Side-chain changes in a nanobody designed against a HigA family antidote protein

A tryptophan, set among aliphatic residues in a helix, is the most distinctive residue of the site examined here on a bacterial addiction module antidote protein of the HigA family. The site also takes in other helices and an extended, basic N-terminal segment. Every structure and effect on binding reported here is a computational prediction, not measured by experiment.

Target sequence: MTVIIRKRRPTAPGEILIESILRPRGISISRFAEAVGCSRKHMSDIVNGKVRVEGNMAARIGKVLGTSAQVWINLQAAVDGFEAERAMRRWKPRMTFPPMDQAA

Starting nanobody sequence: QVQLVESGGGLVQAGGSLRLSCAASGSTGSSILMGWYRQAPGKQRELVATILFGVIIVYADSVKGRFTISRDNAKNTVYLQMNSLKPEDTAVYYCRHLYNGPFESIDYWGQGTQVTVSS

Predicted starting complex, target first:
């Protein structure tokens, strides 16, 4: 029936960009970097997940590809949340304020 | 949870047409990517046509001008209109929906529908 493949991390904006748009359309990293107005290295770092897609870059990518900035921001936010949870897994709060309505 | 139901495959003469459907049921969220991939015996699965973010359409070079992907948001369904079919289009066609959740990504693939194009 339906095959479900789960990864224990969110898909990064750079993965979508290179694997689902640039490579299938034959658009080089150099050409895309030119289109959004950044260095080839910066775009390479984005597609390889080394550098975040921040709001200004998300807006440029959106204008170049015909999307809102928000779709790219949302992809990056999922990665940011995942990384923060991993980084903080051994961190312990010095105190807590429990949710007010846990039984609702 | 999403369940994908593909339909519309079958046997057709070269030059003919088929229309594939893929309905996503269960969850009502929108996917990052929805579309069609195909796999012929002994070959790797390849992209045929995809829609990203509901707006970016990508086709494989081999199907451009012959295949058209479209969607019906109200029915959470994606379609592939296949015209001018060639024997080389013979394959199992798979529907794909990709979702991100908080802390995971979920890639749904349909069971596949056979398309056979006779000469």
């Amino acid at each position: 029936m339906t095959v479900i493949i789960r990864k224990r991390r969110p898909t990064a904006p750079g993965e979508i960009l290179i694997e689902s748009i640039l490579r299938p359309r034959g658009i080089s990293i150099s050409r895309f970097a030119e289109a959004v107005g950044c260095s080839r290295k910066h775009m390479s770092d984005i597609v390889n997940g080394k550098v975040r897609v921040e709001g200004n870059m998300a807006a440029r990518i959106g204008k170049v590809l015909g999307t809102s900035a928000q779709v790219w921001i949302n992809l990056q936010a999922a990665v940011d949340g995942f990384e923060a949870e991993r980084a903080m897994r051994r961190w312990k709060p010095r105190m807590t304020f429990p949710p007010m309505d846990q039984a609702a | 949870q999403v369940q994908l139901v593909e339909s519309g495959g079958g046997l057709v003469q070269a030059g003919g047409s088929l229309r594939l459907s893929c309905a996503a049921s269960g969850s009502t969220g929108s996917s990052i990517l929805m579309g069609w991939y195909r796999q012929a015996p002994g070959k790797q699965r390849e992209l045929v046509a995809t829609i990203l973010f509901g707006v970016i359409i990508v086709y494989a070079d081999s199907v451009k001008g012959r295949f058209t992907i479209s969607r019906d948001n109200a029915k959470n369904t994606v379609y592939l209109q296949m015209n001018s079919l060639k024997p080389e289009d013979t394959a199992v066609y798979y529907c794909r929906h990709l979702y991100n959740g908080p802390f995971e990504s979920i890639d749904y693939w349909g069971q596949g529908t056979q398309v056979t194009v006779s000469s």

Residues are numbered sequentially along each chain, not by an antibody scheme. Each trial altered the nanobody and was compared with the current lead, initially the starting design.

Trial 1. V58N/S105A replaced a CDR2 valine resting on target P24 and R25, and a CDR3 serine hydrogen-bonded to target K7, R9 and T11. The calculation strongly disfavored the pair. The nanobody shifted, with N58 bonding to the backbone of target S20 and A105 only grazing target R6. Losing the serine hydroxyl may have loosened CDR3, although neither change was tested alone.

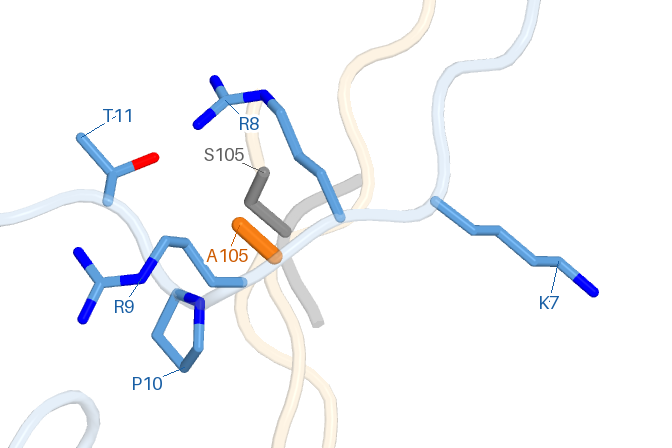
S105A beside target K7 to T11, with the old side chain gray, the new one orange and target residues blue. The close-ups each come from a single predicted structure, whose polar contacts are dashed; the text follows the consensus of the predictions, so the two can differ.

Trial 2. F53L/I56F/I106V exchanged hydrophobic residues. The phenylalanine had touched target I16, V71, W72 and L75, the first isoleucine target I21, L65 and T67, and the second target R6. The set was predicted to be very harmful. No reliable complex emerged, suggesting that shape mattered here as well as hydrophobicity.

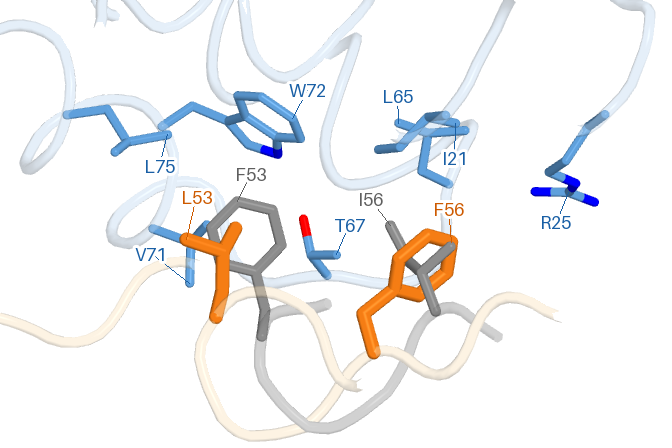
F53L/I56F with target I21, L65, T67, V71, W72 and L75.

Trial 3. D107Y/Y108D swapped CDR3 neighbors: the aspartate had paired its backbone with target I5, and the tyrosine had lain against target T2 and I4. The swap was heavily disfavored by the calculation. Neither new residue held a lasting contact, and the nanobody moved. Backbone pairing here probably depended on suitable side chains alongside it.

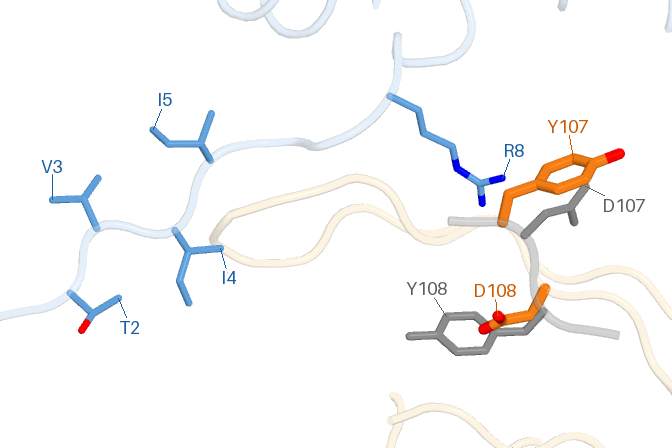
D107Y/Y108D beside target T2, V3, I4 and I5.

Trial 4. F103G/S105D removed a ring lying on target F82 and E85, and placed a charge where serine had bonded to target K7, R9 and T11. This was predicted to be harmful. Binder D105 formed a salt bridge with target R6 and still bonded to T11, while the glycine backbone also reached R6. However, the nanobody shifted and its N100 left target P10. The new polar contacts apparently did not repay the lost packing.

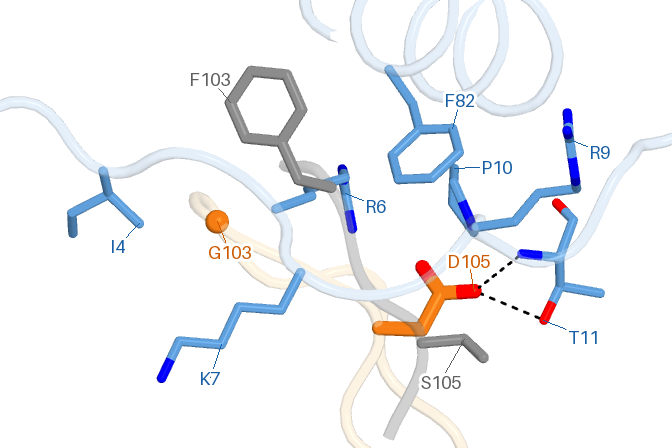
F103G/S105D with target R6, P10, T11 and F82.

Trial 5. E104L/Y108R replaced a glutamate salt-bridged to target R6 and the tyrosine covering target T2 and I4. The calculation disfavored it by a wide margin. The leucine merely brushed target R8, and the arginine found no steady partner. Exchanging an aromatic ring for a positive charge beside this basic segment was a plausible cause.

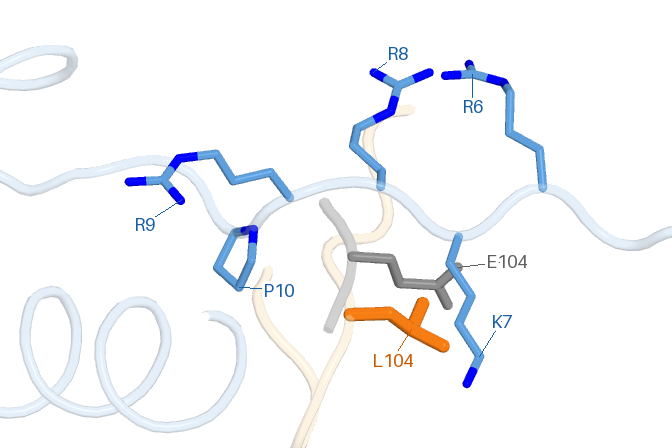
E104L beside target R6 to P10.

Trial 6. V58N/N100P/F103G altered the valine on target P24 and R25, an asparagine hydrogen-bonded to target T11, and the ring on target F82 and E85. The predicted harm was large, and the nanobody could not be placed with confidence. Proline cannot donate hydrogen bonds and may have distorted CDR3, but its share of the effect was unresolved.

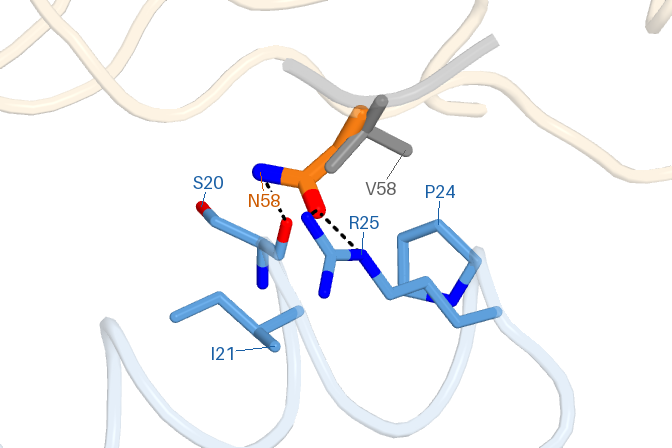
V58N with target S20, I21, P24 and R25.

Trial 7. F53Y/D107N added a hydroxyl to the ring contacting target I16, V71, W72 and L75, and neutralized the aspartate paired with target I5. The combination was strongly disfavored by the calculation and gave no dependable structure. Burying a hydroxyl among nonpolar residues, or losing a negative charge near the basic segment, could have been responsible.

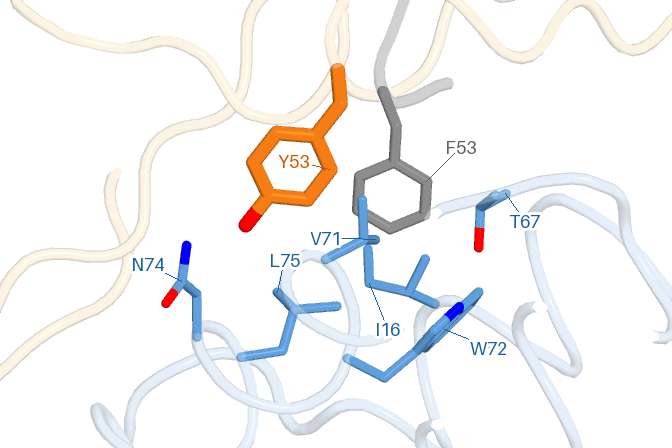
F53Y among target I16, V71, W72 and L75.

Trial 8. P102I/F103R/E104G rewrote part of CDR3, where proline had no stable contact, phenylalanine met target F82 and E85, and glutamate paired with target R6. The set was predicted to be helpful and became the current lead. The isoleucine settled against target G81, the arginine formed a salt bridge with target E85, and the glycine skimmed target K7 to P10. Added packing and a more flexible loop may have outweighed the lost R6 salt bridge.

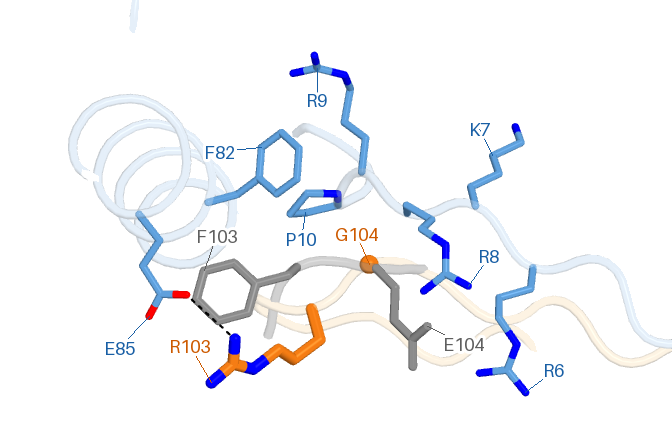
F103R/E104G with target R6, F82 and E85.

Trial 9. L52F/G101E/D107L changed a CDR2 leucine against target S20 and I21, a glycine just reaching target P10 and A78, and the aspartate on target I5. The calculation sharply disfavored the result, leaving no credible arrangement. Crowding at binder position 52 or 101 was one possible explanation.

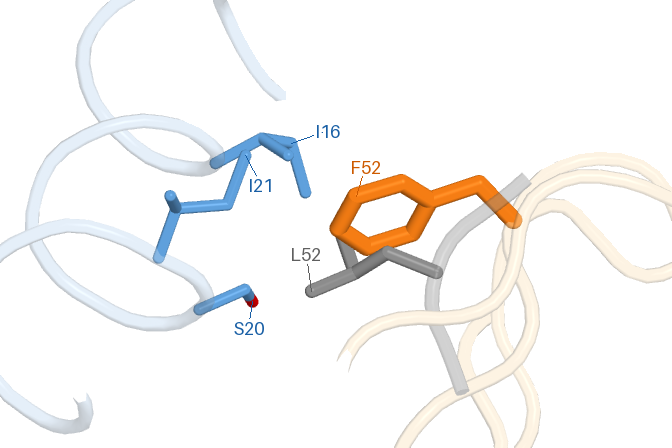
L52F beside target I16, S20 and I21.

Trial 10. V58N/I102P replaced the valine on target P24 and returned the isoleucine on target G81 to proline. Together they were predicted to be harmful. The asparagine hydrogen-bonded to target R25 and the S20 backbone, whereas the proline held no steady contact. Nonpolar packing seemed worth more than these added bonds.

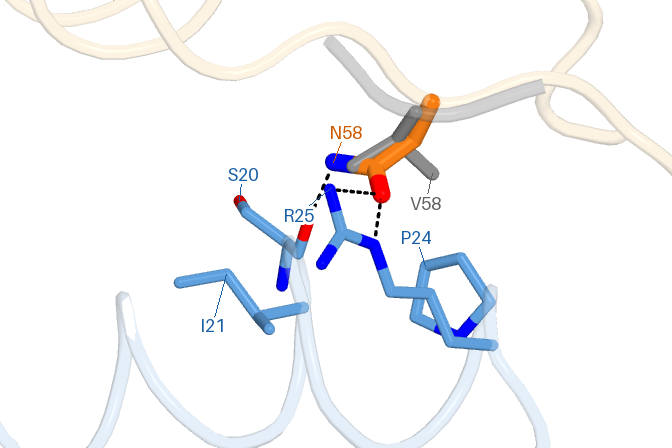
V58N beside target S20, P24 and R25.

Trial 11. L52F/R103I enlarged the leucine on target S20 and I21 and removed the arginine paired with target E85. This was predicted to be highly harmful, and no trustworthy complex was obtained. As in trial 9, the ring may have been too bulky for position 52, though it was never tested alone.

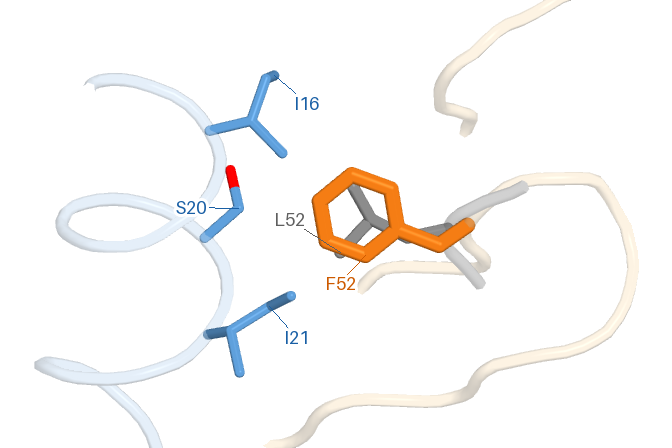
L52F with target I16, S20 and I21.

Trial 12. S31P/V55S changed a CDR1 serine without lasting contacts and a CDR2 valine touching target T67. The calculation favored the pair, and both were carried forward. Neither new residue engaged the target steadily, but in the binder framework L47 reached target S20, and D61 met target P24 and R25. Local contacts did not explain the gain, which may have been indirect.

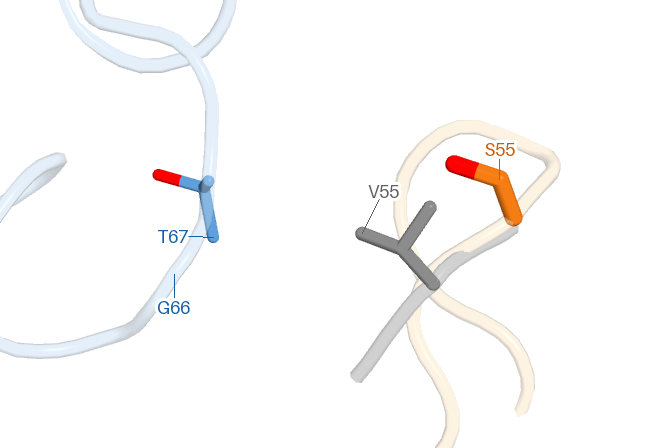
V55S beside target G66 and T67.

Trial 13. L52Q/D107V replaced the leucine now touching target I16, S20 and I21, and the aspartate on target I5. The pair was disfavored by the calculation. The glutamine bonded to the backbone of target S20 but left both isoleucines, while the valine kept only the backbone pairing with I5. Reduced packing was the likely cost.

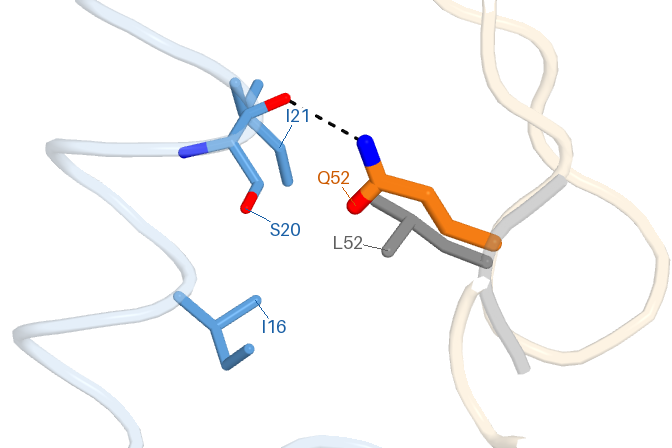
L52Q with target I16, S20 and I21.

Trial 14. I32L/L98N altered a CDR1 isoleucine on target I16 and a CDR3 leucine in marginal contact with target T11 and I16. Predicted to be helpful, both changes entered the current lead. Binder L32 spanned target I16 and L75, while N98 had no steady contact. Elsewhere, binder I102 gained target F82, and binder S105 bonded to target T11. The leucine's different branching may have fitted the helices better, although N98 could have contributed indirectly.

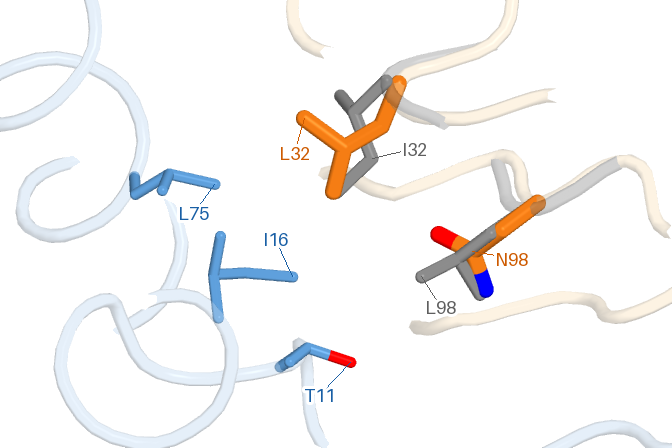
I32L/L98N with target T11, I16 and L75.

Trial 15. V58N/I102R/S105D replaced the valine now on target I21 and R25, the isoleucine on target G81, F82 and E85, and the serine bonded to target K7 and T11. The calculation disfavored the set. The asparagine bonded to target S20 and R25, and the aspartate preserved the serine's bonds, but the arginine only grazed target A78. Losing the isoleucine's packing, together with the contacts of binder D61, probably contributed.

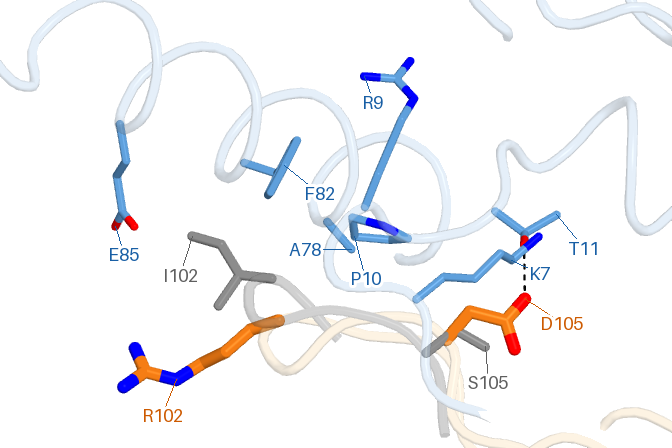
I102R/S105D with target K7, T11, A78, F82 and E85.

Trial 16. V58Y/G104P enlarged the valine against target I21 and R25 and replaced the glycine skimming target K7 to P10. The pair was predicted to be severely harmful, and the nanobody's placement became uncertain. Tyrosine may have crowded the helix, or proline may have prevented a needed loop conformation.

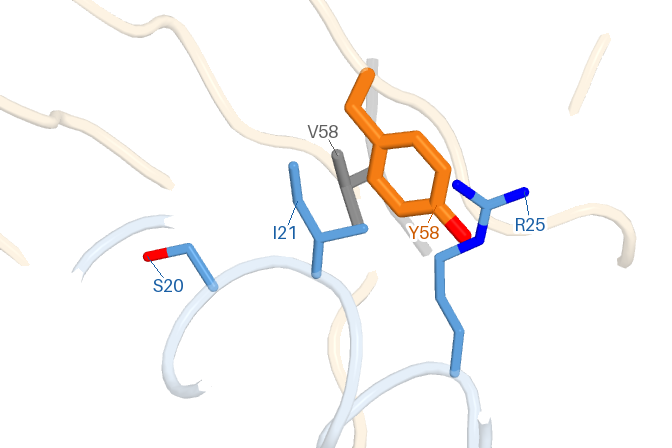
V58Y beside target S20, I21 and R25.

The best design was that of trial 14, carrying S31P/I32L/V55S/L98N/P102I/F103R/E104G. The calculation strongly favored it over the start, and its interface was modelled with confidence.

Final nanobody sequence: QVQLVESGGGLVQAGGSLRLSCAASGSTGSPLLMGWYRQAPGKQRELVATILFGSIIVYADSVKGRFTISRDNAKNTVYLQMNSLKPEDTAVYYCRHNYNGIRGSIDYWGQGTQVTVSS

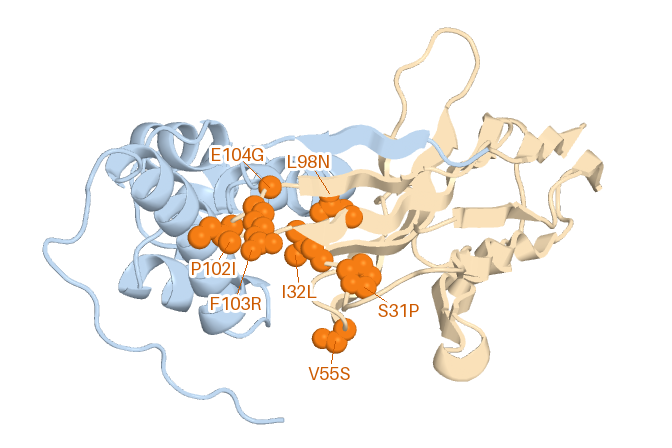
The final complex, with the target pale blue, the binder pale orange and side chains that differ from the start as orange spheres.

Overall, the predictions favored a binder that combined hydrophobic packing on the helices with backbone pairing along the N-terminal segment. On the helices, this meant phenylalanine at binder position 53 against target V71, W72 and L75, leucines at 32 and 52 around target I16, a compact valine at 58, and isoleucine at 102 against target G81, F82 and E85. Along the segment, binder S105, D107 and W109 paired with the backbone of target K7, I5 and V3. The aromatic binder Y108 covered target T2 and I4, and the small polar N100 and S105 of the binder bonded to target T11. Salt bridges appeared less important, since none persisted in the final model.

The predictions disfavored designs with aromatic or polar replacements at binder positions 52 and 58, leucine or tyrosine at 53, proline at 100, 102 or 104, arginine at 102, substitutions at 105 or 107, or a charge at 108. Because every trial combined changes, these preferences remain inferences for any single position.